# An antibody Fv against a Rieske (2Fe-2S) protein

Target, the Rieske (2Fe-2S) protein: MGQWIEACGTDEISEGAMRSITLEGKEILLARASDRFYAAENRCPHMGARLSEGALAGTVVTCPRHGSRFALTDGKVIEWAKLPPIISKVSKMIRRPRGLLTFPVKVENGRISVEI

Starting Fv, with heavy (H:) and light (L:) chains each numbered sequentially: VH: DVQLQESGPSLVKPSQTLSLTCSVTGDLSDLEFLSWIRKFPGNRLEYMGYVDLDGDAGYNPSLKSRISITRDTSKNQYYLDLNSVTTEDTATYYCANSILDYWGQGTLVTVSA VL: DIVLTQSPATLSVTPGNSVSLSCRASQSVSYYLHWYQQKSHESPRLLIKYTGIRESGIPSRFRGRGRGTRFRLSINSVETEDFGMYFCQQSKSGVATFGGGTKLEIK

Co-folded model of the target and the binder:
Amino acid sequence: MGQWIEACGTDEISEGAMRSITLEGKEILLARASDRFYAAENRCPHMGARLSEGALAGTVVTCPRHGSRFALTDGKVIEWAKLPPIISKVSKMIRRPRGLLTFPVKVENGRISVEI
Amino acid sequence: DVQLQESGPSLVKPSQTLSLTCSVTGDLSDLEFLSWIRKFPGNRLEYMGYVDLDGDAGYNPSLKSRISITRDTSKNQYYLDLNSVTTEDTATYYCANSILDYWGQGTLVTVSA
Amino acid sequence: DIVLTQSPATLSVTPGNSVSLSCRASQSVSYYLHWYQQKSHESPRLLIKYTGIRESGIPSRFRGRGRGTRFRLSINSVETEDFGMYFCQQSKSGVATFGGGTKLEIK
Repeated sequence: MGQWIEACGTDEISEGAMRSITLEGKEILLARASDRFYAAENRCPHMGARLSEGALAGTVVTCPRHGSRFALTDGKVIEWAKLPPIISKVSKMIRRPRGLLTFPVKVENGRISVEI
Repeated sequence: DVQLQESGPSLVKPSQTLSLTCSVTGDLSDLEFLSWIRKFPGNRLEYMGYVDLDGDAGYNPSLKSRISITRDTSKNQYYLDLNSVTTEDTATYYCANSILDYWGQGTLVTVSA
Repeated sequence: DIVLTQSPATLSVTPGNSVSLSCRASQSVSYYLHWYQQKSHESPRLLIKYTGIRESGIPSRFRGRGRGTRFRLSINSVETEDFGMYFCQQSKSGVATFGGGTKLEIK
């Protein structure tokens, strides 16, 4: 059973925006989409780029380095890193797809908390 | 950051092999793999191929059998060889990193008798 | 190969006005569409990656949008340093391919 940690106020994240915040030593991505809040690990599972520096479209985040895309609703891989397709399938750059770790979020009295 | 610089002859005769070198300095973690791109007169860009850090290469099918991309890890140098050139291979040649966010300055190669 | 068609071929603009450049793909490239600027006697410079992510150091007046087969690069309040060639490039499938370019020139 995790621990609920207060992250920030709801007014600190605009609709369609993301930010990074450190909670108990963990780098967490917070996002607001359709008046809901989502939390996930901020480091891309592919090669560790900061997802908060990428783009958010609906509930899907795009990594700024190699373009992996993840659903913030459940962490599923929408698209895994796209390198030029003529790259050898055995290239170490391809790596095995891994989903994004997500965290439960709640809002109380205008404050966002994350269970970590 | 990584820095890339192309070098080699500016004039090559038809039927010869065009040979270019890309010298790489700086943070090699920003390279990942090395690409060659060329720009023809008239502003058409063509991705030619790559070589990765293990020495594995991949090539544009339009250039297959004529192209070789190799590396010398001891010198941090990457090589393009294009065989049996014609005047249609006249272009500015660039090397770039894996995601094409770092480019060399480019070198114009003219293929002329 | 995925063909990228850019329009218009040439766009004349007075500095301070805003423009929008178009790139159309012959098949879906999802979000794997990138934009480059190339000024005379320079190498290409990456502006926008993965549809809408600005490369470090690129001014916020450059914005990308789109999905699938239709993409746009917007430049708000064009500055004199913005004139030059603009290319789109896809990395979704096949060999990476580039559009034929749009020349942005002073009116």

All structures and binding outcomes here are computed, and none has been checked by experiment.

## The H66 loop and the A55 edge

The first mutant combines H:D56N, L:Y32R and L:G52L, and its predicted affinity is much higher. L:Y32 hydrogen-bonded to the target's E79 and G67 backbone (target residues carry no prefix). Arginine makes a salt bridge with E79 and extends the backbone bonding to H66 and W80, plausibly because its long side chain carries several donors. L:L52 and H:N56 meet A55 and V90, where their predecessors had no steady contact. The swaps share the credit, and this mutant becomes the current lead.

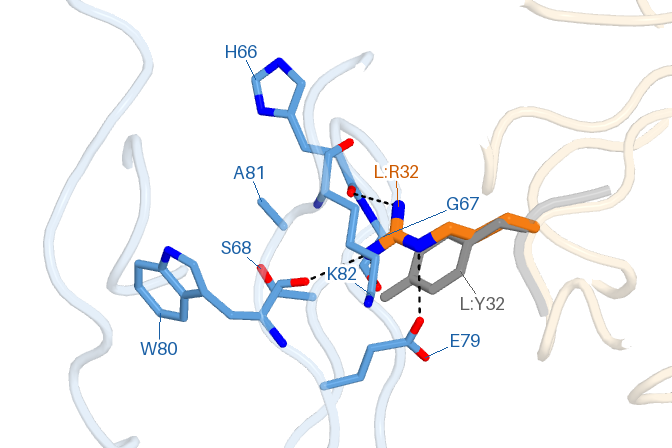
L:Y32R beside H66, G67, E79 and W80, with the old side chain gray, the new one orange and target residues blue. Only one of the repeated predictions is pictured each time, with dashes for its possible hydrogen bonds; the text counts only contacts that most of the models share.

Together, H:F33L, H:D54W, L:L52V and L:I53L are predicted to destabilize the complex severely. No reliable pose emerges, so only the old contacts offer clues. Tryptophan cannot replace the salt bridge from H:D54 to the target's K92. The other swaps reshape side chains that lay against I87 and M93, and along G54, A55, T62 and P64.

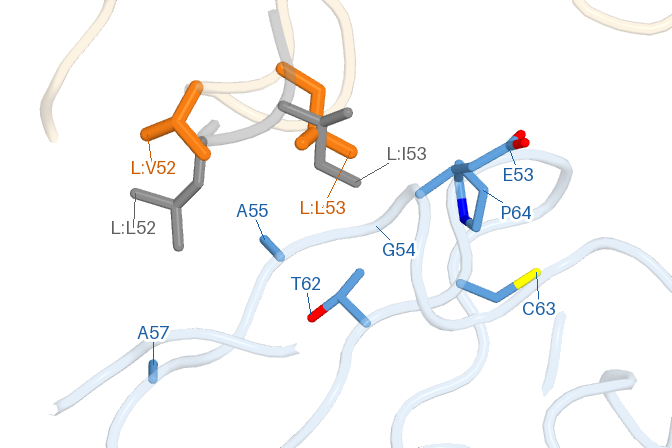
L:I53L and L:L52V near G54, A55, T62 and P64.

## The P84–S88 loop and nearby contacts

With H:N56Y, H:G58L and H:S98D, predicted affinity is lower. The new contacts look reasonable: H:Y56 moves from V90 to I86 and S88, H:L58 covers P85 and I86, and H:D98 pairs with R65. However, H:E32 loses its hydrogen bond to H66 and H:Y50 lets go of I87, which may outweigh the gains.

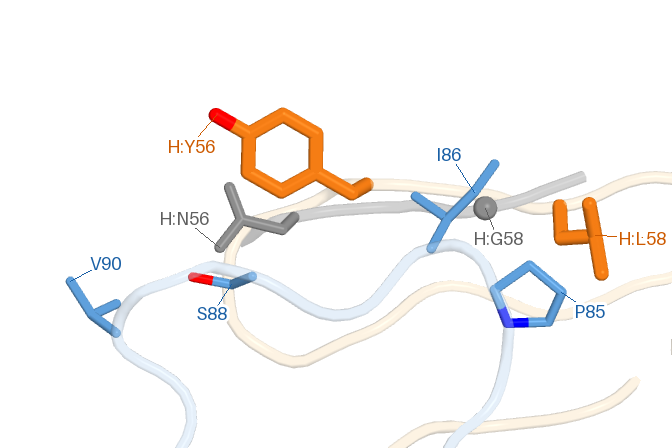
H:N56Y and H:G58L beside P85, I86, S88 and V90.

H:G58L returns with H:I99L and L:G94D, and this mutant is predicted to stabilize the complex. Leucine again supplies a nonpolar surface for P85 and I86 that glycine lacked. L:D94, also replacing a glycine that hardly reached the target, forms a salt bridge with K82 and rests on P85. H:L99 lies against R65 as isoleucine did. H:D52 and H:D54 gain hydrogen bonds to S88, although H:F33 leaves I87 and M93. The current lead takes all three swaps.

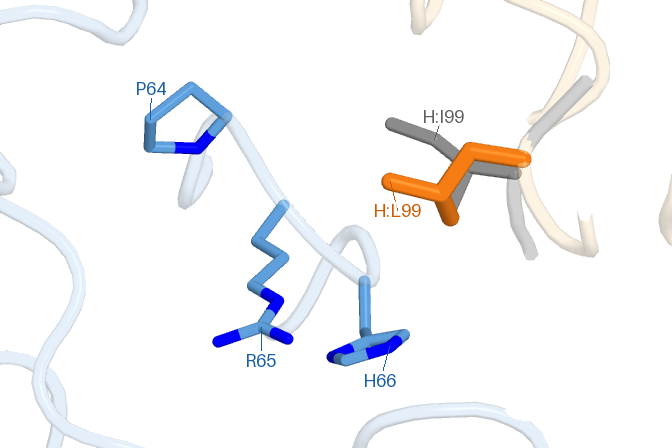
H:I99L next to P64, R65 and H66.

Predicted affinity is essentially unchanged by H:D52S, H:L58F and L:Y31H. Serine gives up the aspartate's contacts with I87 and the S88 backbone, phenylalanine covers the same P85 and I86 as leucine, and histidine adds a hydrogen bond to R69. Either these positions are tolerant or the effects cancel. The current lead stays.

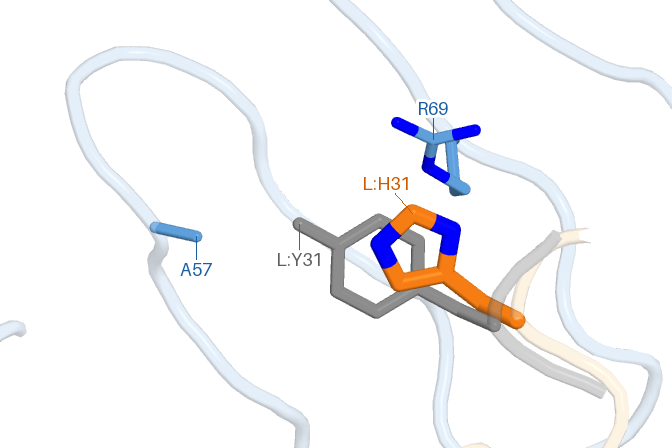
L:Y31H near A57 and R69.

A mutant carrying H:D52T, H:A57L, L:S30D and L:I53V has far lower predicted affinity. L:S30 hydrogen-bonded to E79, and aspartate puts a negative charge beside that carboxylate, a likely source of repulsion. H:T52 trades I87 and S88 for V90, while H:L57 finds no steady partner and H:Y50 loses its bond to the I86 backbone. L:V53 retains the isoleucine's contacts, making it a less obvious suspect.

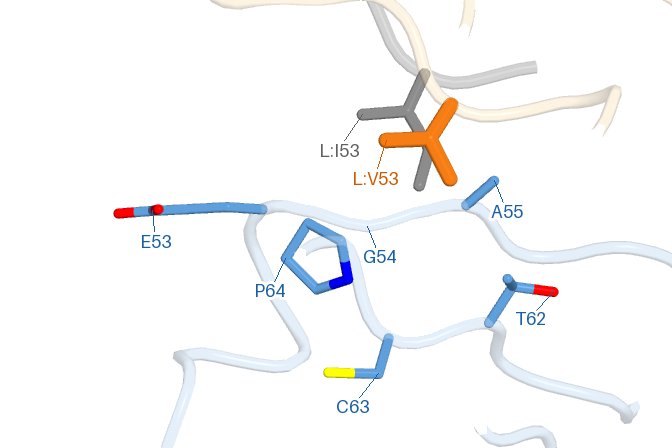
L:I53V against G54, A55, T62 and P64.

The swaps H:Y50L, H:A57L and L:S91R are predicted to destabilize the complex. H:Y50 lay across P84 and I86 and hydrogen-bonded to the I86 backbone. Leucine, shorter and without a hydroxyl, keeps only P84, and the bonds from H:D52 and H:D54 to S88 also disappear. H:L57 and L:R91 add bulk but still only graze I86 and K82.

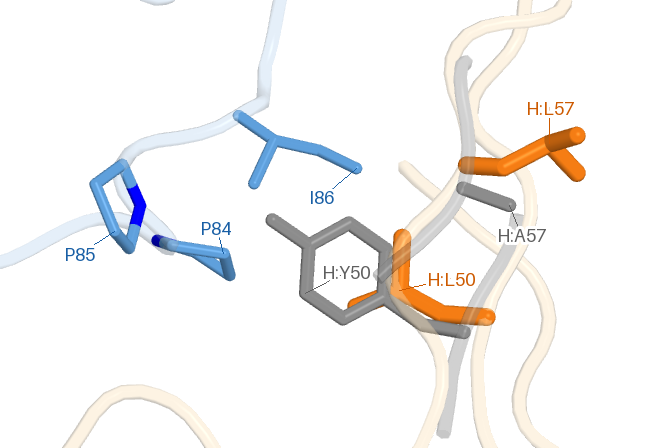
H:Y50L and H:A57L beside P84, P85 and I86.

Predicted affinity also falls with H:F33Y, H:D52I, H:N56L and H:L99G. Nonpolar contact around the loop grows: H:Y33 adds I87, H:I52 touches I86 and I87, and H:L56 shifts from I87 to I86. Yet the hydrogen bonds to S88 are lost, and glycine at H:99 leaves nothing to lie against R65. The extra packing apparently does not cover those losses.

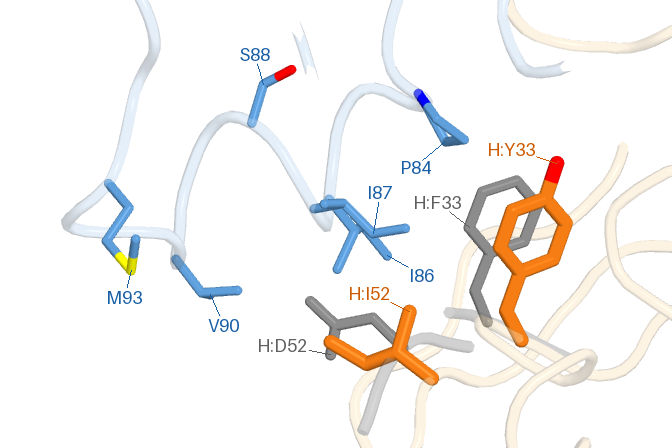
H:D52I and H:F33Y near P84, I86, I87 and S88.

## Both sides of the site, from P64 to I86

Combining H:E32R, L:S30K, L:L52G and L:I53G is predicted to destabilize the complex greatly, and the model cannot place the Fv with confidence. H:E32 formed a salt bridge with R65 and a hydrogen bond to H66, so arginine there would set like charges together. The glycines remove the side chains covering the A55–P64 patch. Lysine might suit E79, the partner of L:S30, but its own effect cannot be separated.

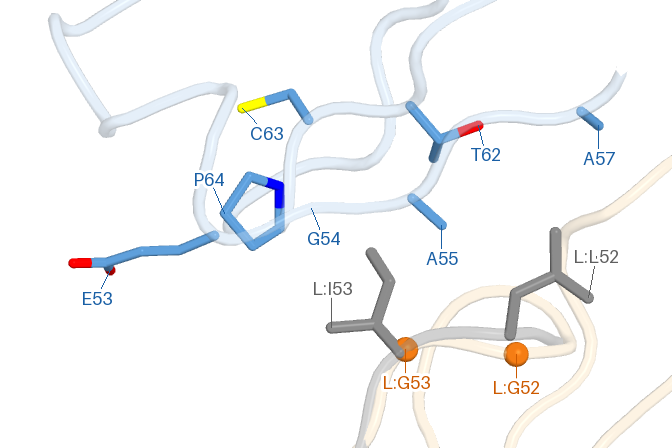
L:I53G and L:L52G near A55, T62 and P64, overlaid on the current lead's pose.

For H:Y50W, H:N56V and L:S93Y, predicted affinity drops sharply. Tryptophan, like leucine, keeps P84 but loses I86 and its backbone bond, suggesting that a large ring is no substitute for tyrosine's shape and hydroxyl. H:L58 also loses I86, and H:D52 its bond to S88. H:V56 moves from I87 to S88, while L:Y93 has no lasting contact.

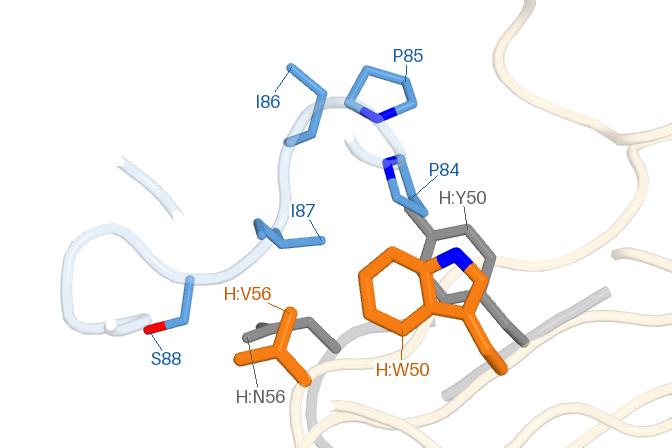
H:Y50W and H:N56V along P84, I86, I87 and S88.

The mutant with H:N56H, L:Y31M and L:K49V is predicted to be strongly destabilizing and yields no dependable pose. L:K49, a framework residue, lay against P64 and hydrogen-bonded to its backbone, which valine's short nonpolar side chain cannot do. Methionine removes the ring that met R69, and histidine alters a contact with I87. Which change matters most is unresolved.

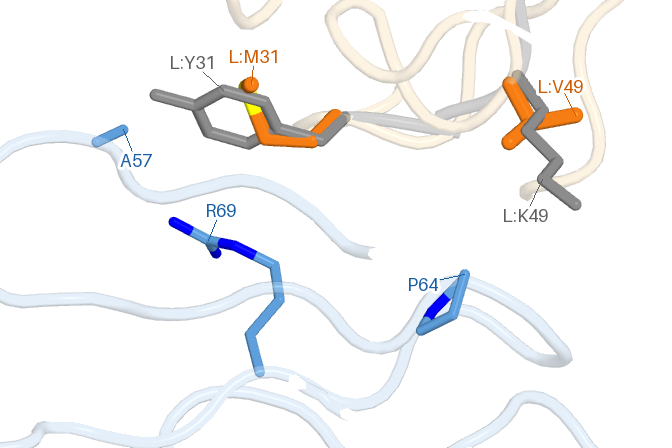
L:K49V and L:Y31M near P64 and R69, superimposed on the current lead's pose.

## The charges at R65, E79 and K82

Introducing H:Y50Q, L:K92R, L:S93A and L:D94G lowers predicted affinity. Glutamine only brushes P84 and, like the other replacements for H:Y50, misses I86. Glycine at L:94 gives up the K82 salt bridge and P85, and L:A93 loses a faint contact with K82. L:R92 gains a salt bridge with E79 but also sits near the positive K82, which may offset the benefit.

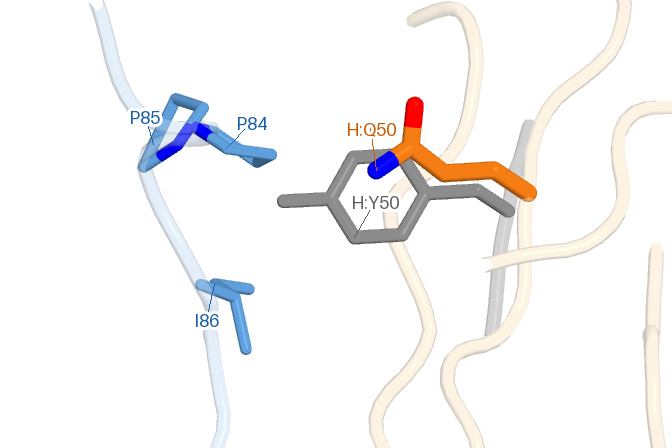
H:Y50Q beside P84, P85 and I86.

A large predicted destabilization follows H:E32D, L:R32G, L:Y50W and L:S93G. H:D32 preserves the glutamate's contacts and L:93 remains marginal, so the other swaps are likelier causes. Glycine at L:32 abandons the E79 salt bridge and the backbone bonds to H66, G67 and W80. L:W50 still covers P64 through G67, but loses T62 and shifts its backbone bonding from H66 to P64, where L:K49 loses its own bond.

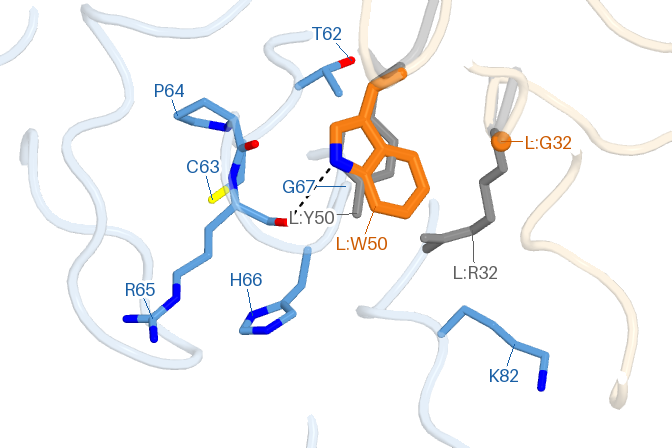
L:Y50W and L:R32G around P64, R65, H66 and G67.

With H:F33Y, H:N56L, H:L99R and L:K92Y, predicted affinity is higher. H:Y33 adds M93 to its P84 contact, H:L56 spans I87 and S88, and H:E32 gains packing against H66. The first two swaps also appeared in a less favorable mutant, but here H:D52 and the S88 bonds survive. L:Y92 hardly touches K82, though it removes a positive charge from the vicinity. H:R99 lies against R65 despite their like charges, so its contacts do not explain the gain. This mutant becomes the current lead.

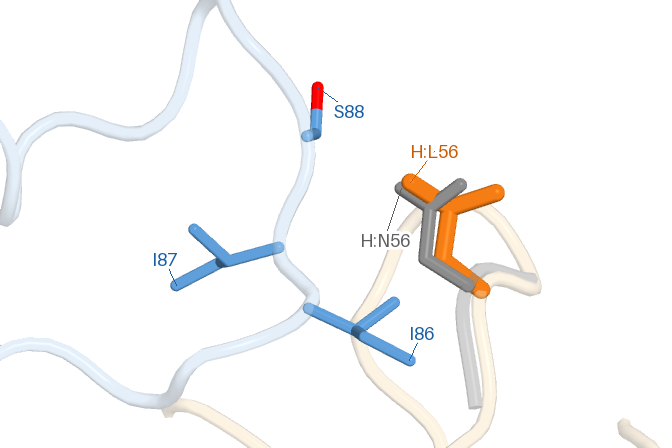
H:N56L next to I86, I87 and S88.

The combination of H:E32L, L:R32S and L:Y50Q gives much lower predicted affinity, with no trustworthy pose. Leucine cannot pair with R65, serine lacks the charge and reach that engaged E79, and glutamine removes the ring lying along R65, H66 and G67. Losing these central contacts together probably leaves little to orient the Fv.

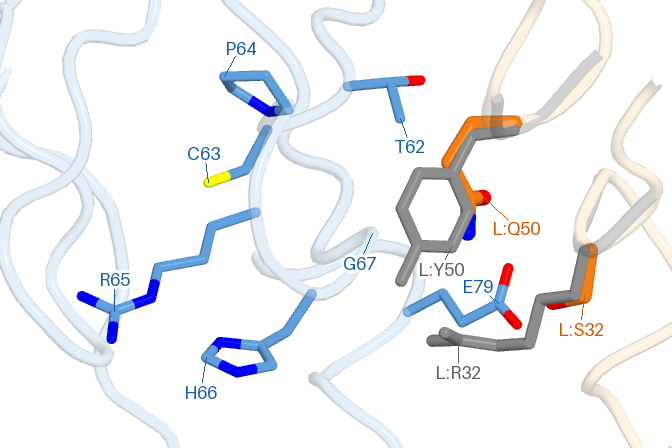
L:Y50Q and L:R32S near R65, H66, G67 and E79, laid onto the current lead's pose.

## What this target wants

The best design carries H:F33Y, H:D56L, H:G58L, H:I99R, L:Y32R, L:G52L, L:K92Y and L:G94D. Its interface is modelled with confidence, and its predicted affinity is far above that of the starting Fv.

Its sequence: VH: DVQLQESGPSLVKPSQTLSLTCSVTGDLSDLEYLSWIRKFPGNRLEYMGYVDLDGLALYNPSLKSRISITRDTSKNQYYLDLNSVTTEDTATYYCANSRLDYWGQGTLVTVSA VL: DIVLTQSPATLSVTPGNSVSLSCRASQSVSYRLHWYQQKSHESPRLLIKYTLIRESGIPSRFRGRGRGTRFRLSINSVETEDFGMYFCQQSYSDVATFGGGTKLEIK

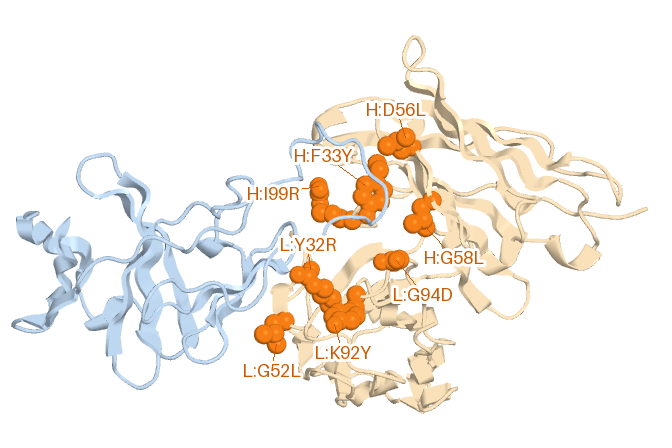
The whole complex, with the target pale blue, the binder pale orange and side chains that differ from the start as orange spheres.

Since swaps always came in groups, each positional preference is an inference. The predictions favor complementary charges at the center: an acid at H:32 for R65, arginine at L:32 for E79 and the nearby backbone, and aspartate at L:94 for K82. They also favor tyrosines that both pack and bond to the backbone, with L:Y50 on the R65–G67 stretch and H:Y50 on P84 and I86. L:K49 plays a similar role at P64.

Around that center, the favored side chains are nonpolar: leucine or phenylalanine at H:58 for P85 and I86, and aliphatic residues at L:52 and L:53 for the A55–P64 patch. H:Y33 and H:L56 fit alongside aspartates at H:52 and H:54 that bond to S88, although serine at H:52 appears tolerable.

The predictions argue against an acid at L:30 beside E79, a basic or nonpolar residue at H:32, replacing the tyrosine at H:50 or L:50, and cutting contact residues back to glycine. Extra bulk at H:57, L:91 or L:93 gains no useful contact in the models.